The starting design was an antibody Fv set against a DUF1707 domain-containing protein from Actinocatenispora. Every structure and outcome described here came from computation, and no affinity was measured.

Target: MHETGSLVPSDDDAAMVQQRASDTDRSQFAEVVQAAVGDGRLDLAEADDRLARVYAARTIAELTRIVADLGVTPGPTASGRSVLELRTRSARVRQEGAWEVPPHVVAEASSGQVRLDFTDAVCPHREVRVDATCRSGSILVIVPRGWAVRVEQQETRSGRVRNKVTEPARPGTPLILLYASTTSGRVVARYPYGRKGRVAR

Starting design: VH: EVQLVESGGGLIQPGGSLRLSCAASGLTIRRNDMSWVRQAPGKGLEWVSVLITIGITYYAGSVKGRFTISRDNSKNTLYLQMNSLRAEDTAVYYCARGPFTRGMNVWGQGTTVTVSS VL: DIQMTQSPSSLSASVGDRVTITCRASQSISFHLNWYQQKPGKAPKLLIYAADSLRSGVPSRFSGSGSGTDFTLTISSLQPEDFATYYCQQRYLFSVITFGPGTKVDIK

Predicted structure:
């Protein structure tokens, strides 16, 4: 059985009835508590207390309150996932337009291409991990001006990893943490090319 | 040199709890994906958990809900909190760097956990 | 779940023999397969990552091949120090990491 990071809820109502939590909801909120231990926002004793409360919770409101000080509760795009995976063998695959960015994105191609275009994306995260892997194909990561890309790890043989995102980042914008691997292909991070109707800068 | 050193293993009764530690030198825990892998006596390797650099955690189905992977970046130490222990959790527990970009390319020596009444 | 099998489960061979170990995934894992060697009482040691990339410092008699579901580790000329158990490991999905059951290589 695959374990995927699964997330999140919403509320209704008149003061009378609270939306009830499912077993899936409790598991998703437990993952939020566990992640907070992993990145140091909670110690183990505090996490144990919160996990006990999560598994005992009967309503979404109770779950939300337990993790309220830990930051983002998952939205609909993230409700079943903490990761977006785009994989192709030989085709071109695109993620573009107004999409909600999860904290982890996986792009993989054998001989094809994956294009990740963050230009119009909604990104609620300060840091986003992008794992970009190809053999002879290509991975293209496009970010708006003002964002940053940092290559955390790279692996190549005859291929190339190029980060063309070199301008200073604006405060408060997302940082893309790029983990890149290619045999003979290309992994490229860059800004959008000029668009029709955009004011020349 | 890069080194991972596990500690905290021992003998514990079923239902008990134990915390394993993995102290790192020559690598920064915060900047690496870190895994726990276990090996029961006479058996093969079984992945337990991974903590990736952005703080997301994944668990094997057999331990989800009972085990928690974590780190303390100020001490450069990875942890595995094991609760509700069962006899089948008896194993040598290894910490390792990886497995994503270049496999699990650094391993500790292991620490032994024995769960028996 | 991605299940991994290895064949054979064990073998005996003479120094100098060519040894081939196979690993099969229950679904395509592309090239995301690693090979490890483990000697008795020791931690595993990475030999090969990404199906065919030899780790620095590993002797060139070791090689890996395959993609999709079928993968092979080859030792071109078995040496006495190659007595060990060999494990394949898939990392296709970040949420599920699976080792094969291992192949024990005994030297006659």
């Amino acid at each position: 059985m695959h374990e995927t990071g699964s997330l999140v809820p919403s509320d209704d109502d008149a003061a009378m009835v609270q939306q009830r939590a499912s077993d899936t909801d409790r598991s998703q909120f437990a993952e939020v508590v566990q992640a907070a231990v992993g990145d140091g926002r909670l110690d183990l004793a505090e996490a144990d207390d919160r996990l006990a409360r999560v598994y005992a919770a009967r309503t979404i409101a109770e779950l939300t309150r337990i993790v309220a000080d830990l930051g983002v509760t998952p939205g609909p795009t993230a409700s079943g996932r903490s990761v977006l995976e785009l994989r192709t063998r030989s085709a071109r695959v695109r993620q573009e337009g107004a999409w909600e960015v999860p904290p982890h994105v996986v792009a993989e191609a054998s001989s094809g291409q994956v294009r990740l275009d963050f230009t119009d994306a909604v990104c609620p995260h300060r840091e986003v991990r992008v794992d970009a892997t190809c053999r002879s194909g290509s991975i293209l990561v496009i970010v708006p001006r003002g964002w940053a890309v940092r290559v955390e790890q790279q692996e190549t043989r005859s291929g190339r990893v190029r980060n063309k995102v070199t301008e200073p980042a604006r405060p408060g914008t997302p940082l893309i943490l790029l983990y890149a691997s290619t045999t003979s292909g290309r992994v490229v991070a860059r800004y959008p090319y000029g668009r029709k109707g955009r004011v020349a800068r | 040199e890069v080194q991972l050193v596990e500690s905290g293993g021992g003998l514990i009764q079923p239902g008990g709890s134990l915390r394993l530690s993995c102290a790192a030198s020559g690598l920064t825990i915060r900047r690496n994906d870190m895994s726990w892998v276990r090996q029961a006596p006479g058996k093969g390797l079984e992945w337990v958990s991974v903590l990736i650099t952005i703080g997301i955690t994944y668990y094997a189905g057999s331990v989800k809900g009972r085990f928690t992977i974590s780190r303390d970046n100020s001490k450069n130490t990875l942890y595995l909190q094991m609760n509700s222990l069962r006899a089948e959790d008896t194993a040598v527990y290894y910490c390792a760097r990886g497995p994503f970009t270049r496999g699990m390319n650094v391993w500790g020596q292991g620490t032994t956990v024995t769960v028996s009444s | 779940d991605i299940q991994m099998t290895q064949s054979p489960s064990s073998l005996s061979a003479s120094v100098g023999d060519r040894v081939t170990i196979t690993c099969r995934a229950s679904q395509s894992i592309s090239f995301h397969l690693n090979w490890y060697q483990q000697k008795p009482g020791k931690a595993p040691k990475l030999l090969i990552y990404a199906a065919d990339s030899l780790r620095s410092g590993v002797p060139s008699r070791f090689s890996g091949s395959g993609s999709g579901t079928d993968f092979t580790l080859t030792i071109s000329s078995l040496q006495p120090e190659d007595f060990a158990t060999y494990y394949c490991q898939q990392r296709y999905l970040f949420s599920v990491i699976t080792f094969g059951p291992g192949t024990k290589v005994d030297i006659k």

Numbering is sequential along each chain, rather than by an antibody convention. H: and L: mark the binder's heavy and light chains, and target residues have no prefix.

The Fv lay mainly across the target's strands. H:D33 formed a salt bridge with R129, while CDR-H2 covered P103 and H104, and CDR-H3 reached Q153 and E155. CDR-L1 met E108, T133 and R135, CDR-L2 faced R135 and R157, and CDR-L3 touched R87, H104, V106 and D131. This was the first working design, the reference for edits until another outranked it.

## Design 1: H:Y58 and L:D52

With H:Y58→L and L:D52→E, the Fv was predicted to bind far worse and could not be placed reliably. H:Y58 in CDR-H2 had only grazed S82, V83 and H104, while L:D52 in CDR-L2 had formed salt bridges with R135 and R157. Glutamate keeps the charge but reaches farther, which may have spoiled that pairing, although the leucine could also have been responsible. Neither edit was kept.

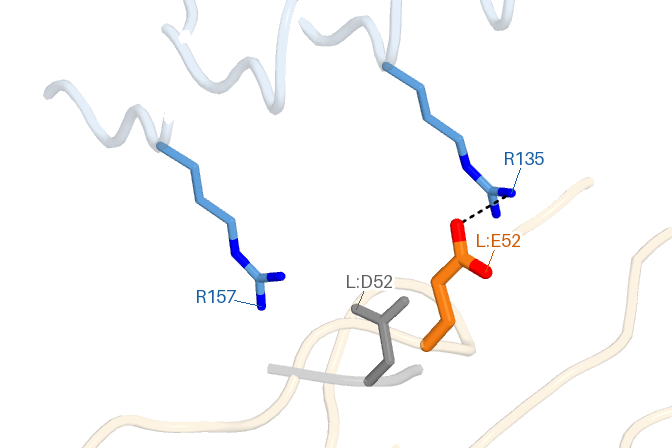
L:D52→E beside R135 and R157, with the old side chain gray, the new one orange and target residues blue. The close-ups each come from a single predicted structure, whose polar contacts are dashed; some don't hold up in repeat predictions, and the text doesn't count them.

## Design 2: H:D33 and H:I52

The pair H:D33→G and H:I52→L ranked far worse, leaving no dependable model of the complex, and was dropped. Glycine removed the CDR-H1 carboxylate that had paired with R129. Leucine moved the branch point of a CDR-H2 side chain that had rested against H104. Losing the salt bridge was a plausible cause, but the effects were not separated.

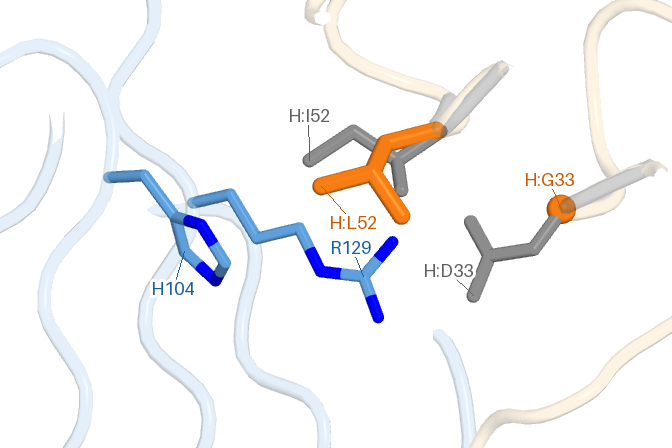
H:I52→L and H:D33→G near H104 and R129, with the variant overlaid on the earlier pose.

## Design 3: L:F31 and L:S53

Combining L:F31→Y with L:S53→K was computed to be unfavorable. The tyrosine kept the ring's contacts with T133 and R135 and added a hydrogen bond to the C134 backbone. The lysine traded serine's hydrogen bond with R157 for a salt bridge to E155, but brought its positive charge close to R157. The pose shifted and L:D52 lost its bridge to R135. These costs may have outweighed the new bonds, and both edits were discarded.

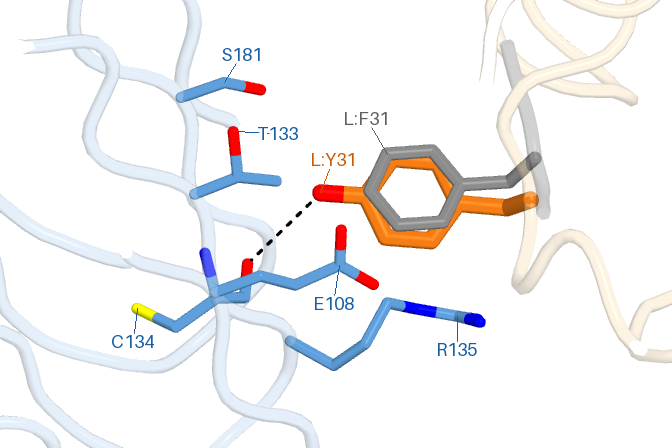
L:F31→Y among E108, T133, C134 and R135.

## Design 4: H:I54 and L:L93

H:I54→M together with L:L93→D was predicted to bind far more weakly, with no trustworthy placement. H:I54 had nestled against P103, H104 and R129, and L:L93 had touched the target's residue H2. A flexible methionine may have fitted less well than a branched isoleucine, or aspartate may have been costly at a formerly nonpolar contact. The starting design remained the working design.

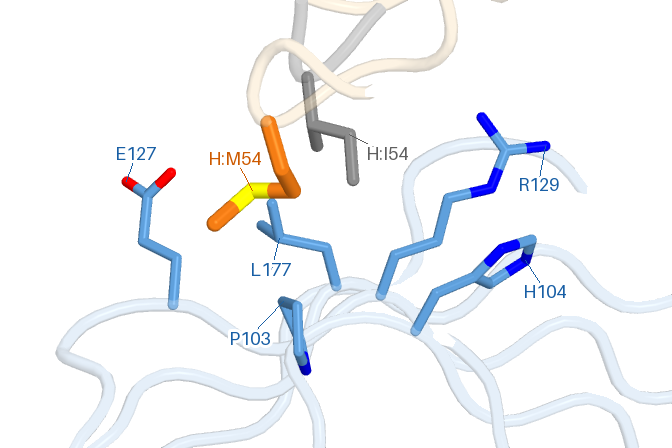
H:I54→M near P103, H104 and R129.

## Design 5: H:I56 and L:D52

The design carrying H:I56→Y and L:D52→E ranked far worse and was set aside, its binding mode uncertain. Tyrosine put a large ring where isoleucine had lain against P103, and glutamate again lengthened the partner of R135 and R157. Sharing L:D52→E with design 1 made that edit suspect, though it was never tested alone.

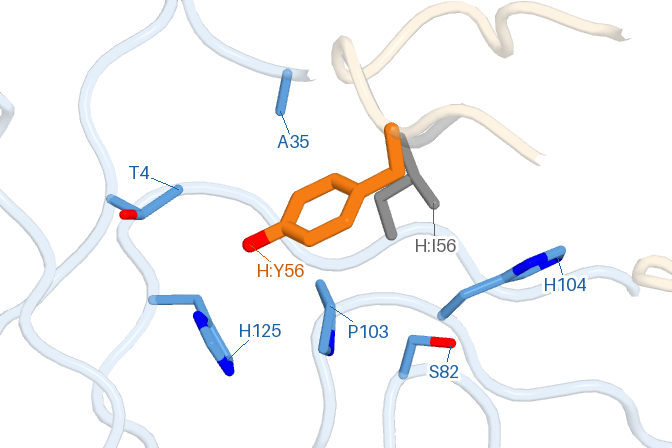
H:I56→Y near S82, P103 and H104.

## Design 6: H:T101 and L:Y92

With H:T101→V and L:Y92→F, the Fv was predicted to bind better. Each edit removed a hydroxyl. In CDR-H3, valine gave up threonine's hydrogen bond to Q153 and only brushed the surrounding strands. In CDR-L3, phenylalanine kept both the packing and the backbone hydrogen bond with R87, and also reached V37 on a target helix.

The pose shifted, bringing L:Q27 to the V37 backbone, L:L93 against G38, and L:R91 into a salt bridge with E108. This added light-chain contact may have explained the gain. Both edits entered the working design.

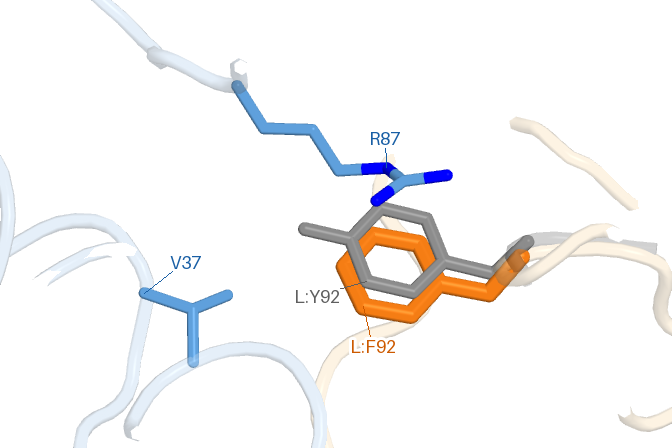
L:Y92→F beside V37 and R87, with the old binder overlaid on the new pose.

## Design 7: L:V96

On its own, L:V96→S ranked better and was carried forward. Neither valine nor serine at this CDR-L3 position touched the target consistently, so the contacts did not explain the gain. A smaller, polar side chain might have helped indirectly by changing how the loop sat.

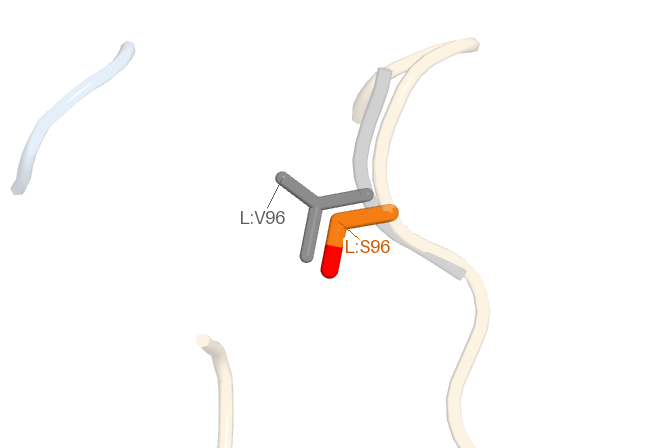
L:V96→S, with no target residue near enough to be drawn.

## Design 8: H:D33, L:S53 and L:R91

Together, H:D33→W, L:S53→D and L:R91→K were computed to be strongly unfavorable, and no reliable complex emerged. Tryptophan replaced the acidic partner of R129 with a bulky ring, and lysine altered the group that had bridged to E108. Aspartate might have suited R157, which serine now only skimmed, but any benefit was hidden. None of these edits was retained.

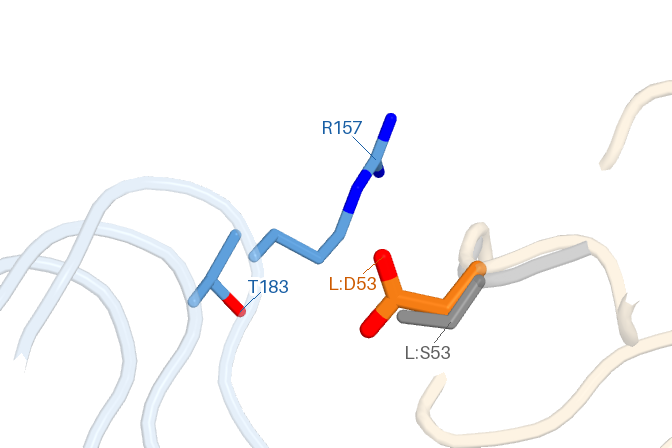
L:S53→D near R157 and T183, with the variant overlaid on the earlier pose.

## Design 9: H:G98

The single edit H:G98→T ranked about the same as the working design and was not adopted at this step. Neither residue at this CDR-H3 position engaged the target steadily. Elsewhere, L:F31 gained contact with E108 and L:H32 with R87, while heavy-chain contacts with R129, Y179 and the Q154 backbone were lost. The small changes apparently balanced.

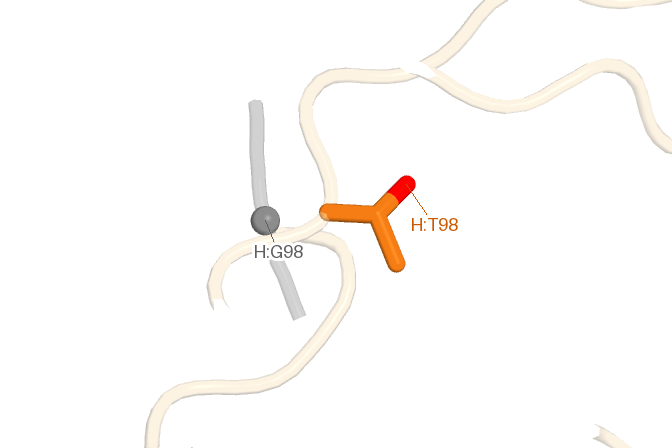
H:G98→T, which had no target residue within drawing range.

## Design 10: L:F92

Restoring tyrosine through L:F92→Y was predicted to weaken binding. The R87 contacts survived, but the ring left V37, the pose shifted and L:L93 came away from G38. A new salt bridge from H:R31 to E152 did not compensate. This isolated reversal supported a role for phenylalanine in design 6, probably because a ring without a hydroxyl suited the nonpolar helix surface. L:F92 stayed.

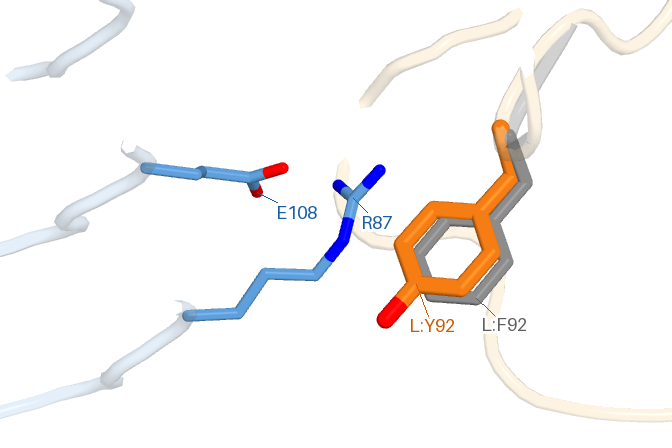
L:F92→Y near R87 and E108, with the old binder overlaid on the new pose.

## Design 11: H:T53

H:T53→N ranked worse and was rejected. Like threonine, asparagine at this CDR-H2 position hydrogen-bonded to R129 and Y179. However, it no longer lay snugly against Y179, and neighboring H:I52 lost contact with H104. Although H:V101 gained packing with Y179, the result suggested that threonine's compact, branched shape mattered alongside its hydrogen bonding.

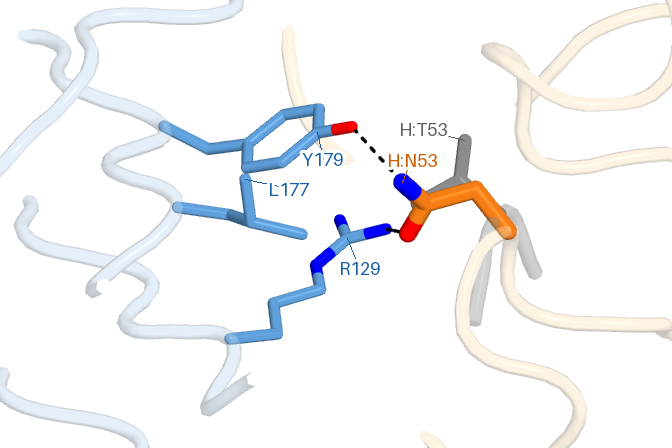
H:T53→N beside R129, L177 and Y179.

## Design 12: L:F31

Tested alone, L:F31→Y was predicted to bind far worse. Both rings lay against T133 and R135, so the contacts offered no clear explanation. The added hydroxyl may have been awkward to accommodate on this part of the target. The working design kept phenylalanine in CDR-L1.

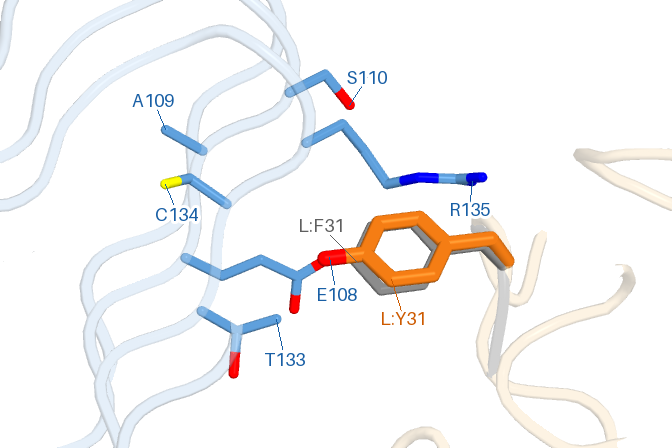
L:F31→Y among E108, S110, T133 and R135, with the old binder overlaid on the new pose.

## Design 13: H:I56, H:G98 and L:F94

The combination of H:I56→V, H:G98→T and L:F94→Y was predicted to bind more tightly. Valine settled against P103, whereas isoleucine had by then only grazed S82 and H104. The CDR-L3 tyrosine kept its ring against H104 and V106 and turned a packing contact with D131 into a hydrogen bond, a natural pairing of hydroxyl and carboxylate. H:T98 still had no lasting contact.

H:Y58 also gained packing with V83 and a hydrogen bond to H104, and H:F100 reached D131, while L:Y49 left E155. Since H:G98→T alone had been neutral, the other edits were likelier contributors, but neither was isolated. All three joined the working design.

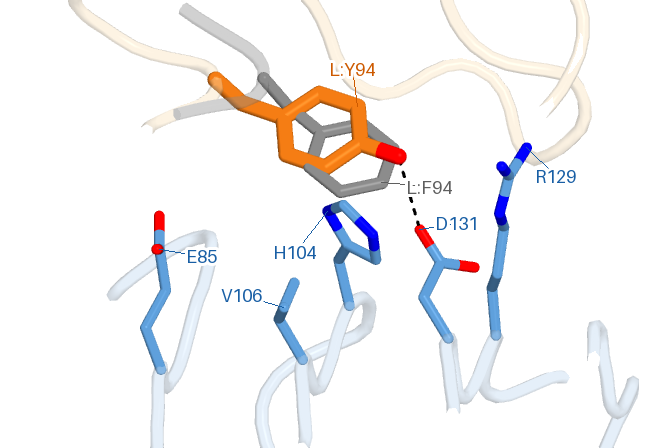
L:F94→Y beside H104, V106 and D131.

## Design 14: H:F100, L:H32 and L:S53

A design with H:F100→S, L:H32→W and L:S53→E ranked far worse and was not kept. H:F100 had spread across D131, Q153, Y179, A180 and S181, with a backbone hydrogen bond to Q153. Serine offered only a hydrogen bond to D131. Tryptophan preserved histidine's contacts with E108 and added T133, and glutamate turned the hydrogen bond with R157 into a salt bridge. Losing the broad aromatic contact in CDR-H3 was therefore the likeliest cause.

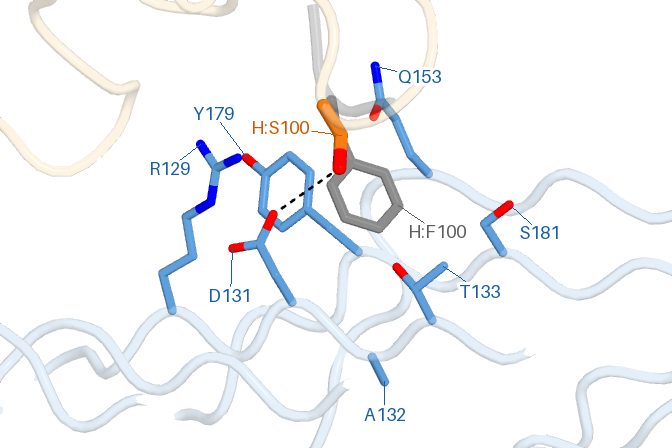
H:F100→S among D131, Q153, Y179 and S181.

## Design 15: H:R31, H:R102 and L:L93

The edits H:R31→I, H:R102→E and L:L93→R were jointly computed to be unfavorable. Isoleucine added only a glancing contact with Q153. Reversing the charge at H:102 removed the salt bridge and packing with E155. Arginine at L:93 exchanged leucine's contact with G38 for a bridge to E85, but sat near the positive R87. The pose shifted and H:F100 left Q153. Either charge mismatch could have contributed, and the working design was unchanged.

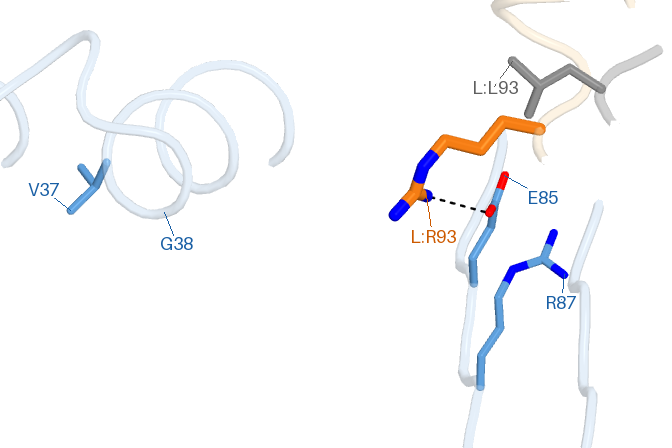
L:L93→R near G38, E85 and R87.

## Design 16: L:S30, L:F31 and L:Y94

With L:S30→R, L:F31→Y and L:Y94→F, the Fv was predicted to bind more weakly. Arginine replaced serine's hydrogen bond to E108 with a salt bridge and bonded to the T88 backbone, but pressed against the like-charged R89. L:Y31 hydrogen-bonded to E108 while leaving T133, and L:F94 could no longer hydrogen-bond to D131. The shifted pose also parted H:F100 from Q153 and L:F92 from V37. Design 12 made L:F31→Y a suspect, without clearing the others. All were dropped.

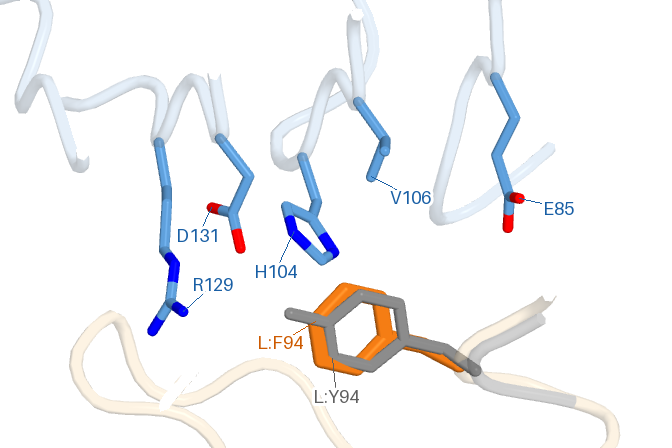
L:Y94→F beside H104, V106 and D131.

## Design 17: H:D33 and H:Y58

H:D33→Y with H:Y58→E ranked far worse and was discarded. The Fv adopted a different pose, in which H:Y33 met E108 instead of R129. H:E58 lost tyrosine's contacts with V83 and H104 and lay near the similarly negative E155. Every design replacing H:D33 had fared much worse, consistent with an anchoring salt bridge, though each had carried other edits.

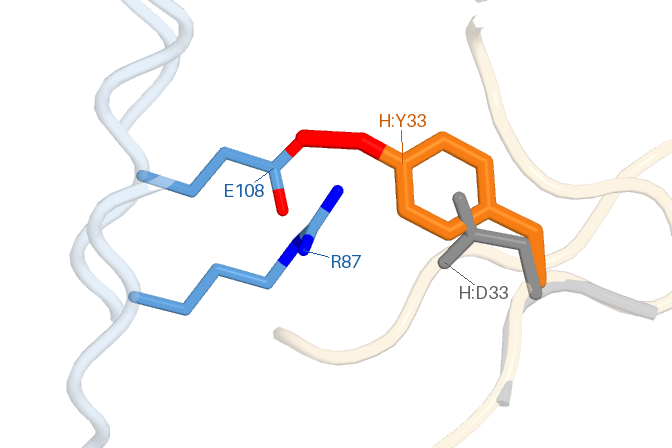
H:D33→Y near R87 and E108, with the old binder overlaid on the new pose.

## The final design

Design 13 was the best overall, predicted to bind far better than the start and modelled with a confident interface. It carried H:I56→V, H:G98→T, H:T101→V, L:Y92→F, L:F94→Y and L:V96→S.

Final design: VH: EVQLVESGGGLIQPGGSLRLSCAASGLTIRRNDMSWVRQAPGKGLEWVSVLITIGVTYYAGSVKGRFTISRDNSKNTLYLQMNSLRAEDTAVYYCARTPFVRGMNVWGQGTTVTVSS VL: DIQMTQSPSSLSASVGDRVTITCRASQSISFHLNWYQQKPGKAPKLLIYAADSLRSGVPSRFSGSGSGTDFTLTISSLQPEDFATYYCQQRFLYSSITFGPGTKVDIK

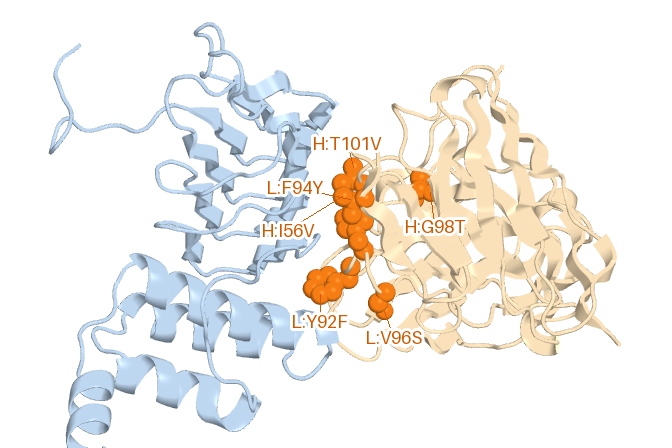
The final complex, with the target pale blue, the binder pale orange and side chains differing from the start shown as orange spheres.

The predictions favored nonpolar and aromatic surfaces across the target's strands, held by well-placed polar groups. Single edits gave the clearest preferences: phenylalanine at L:31 against T133 and R135, phenylalanine at L:92 against R87 and the helical residues V37 and L44, threonine at H:53 beside R129 and Y179, and serine at L:96, away from the target.

Combined edits supported, less directly, aspartate at H:33 for R129, arginine at H:102 for E155, and a large ring at H:100 over Q153 and Y179. The best model also placed branched nonpolar residues at H:52, H:54 and H:56 around P103 and H104, tyrosines at H:58 and L:94 bonding to H104 and D131, and polar L:S30 and L:H32 at E108.

The predictions argued against hydroxyls on the rings at L:31 and L:92, and more tentatively against lengthening L:D52 or placing positive charge beside R87, R89 or R157. A new salt bridge was not enough when the same design gave up packing or brought like charges together.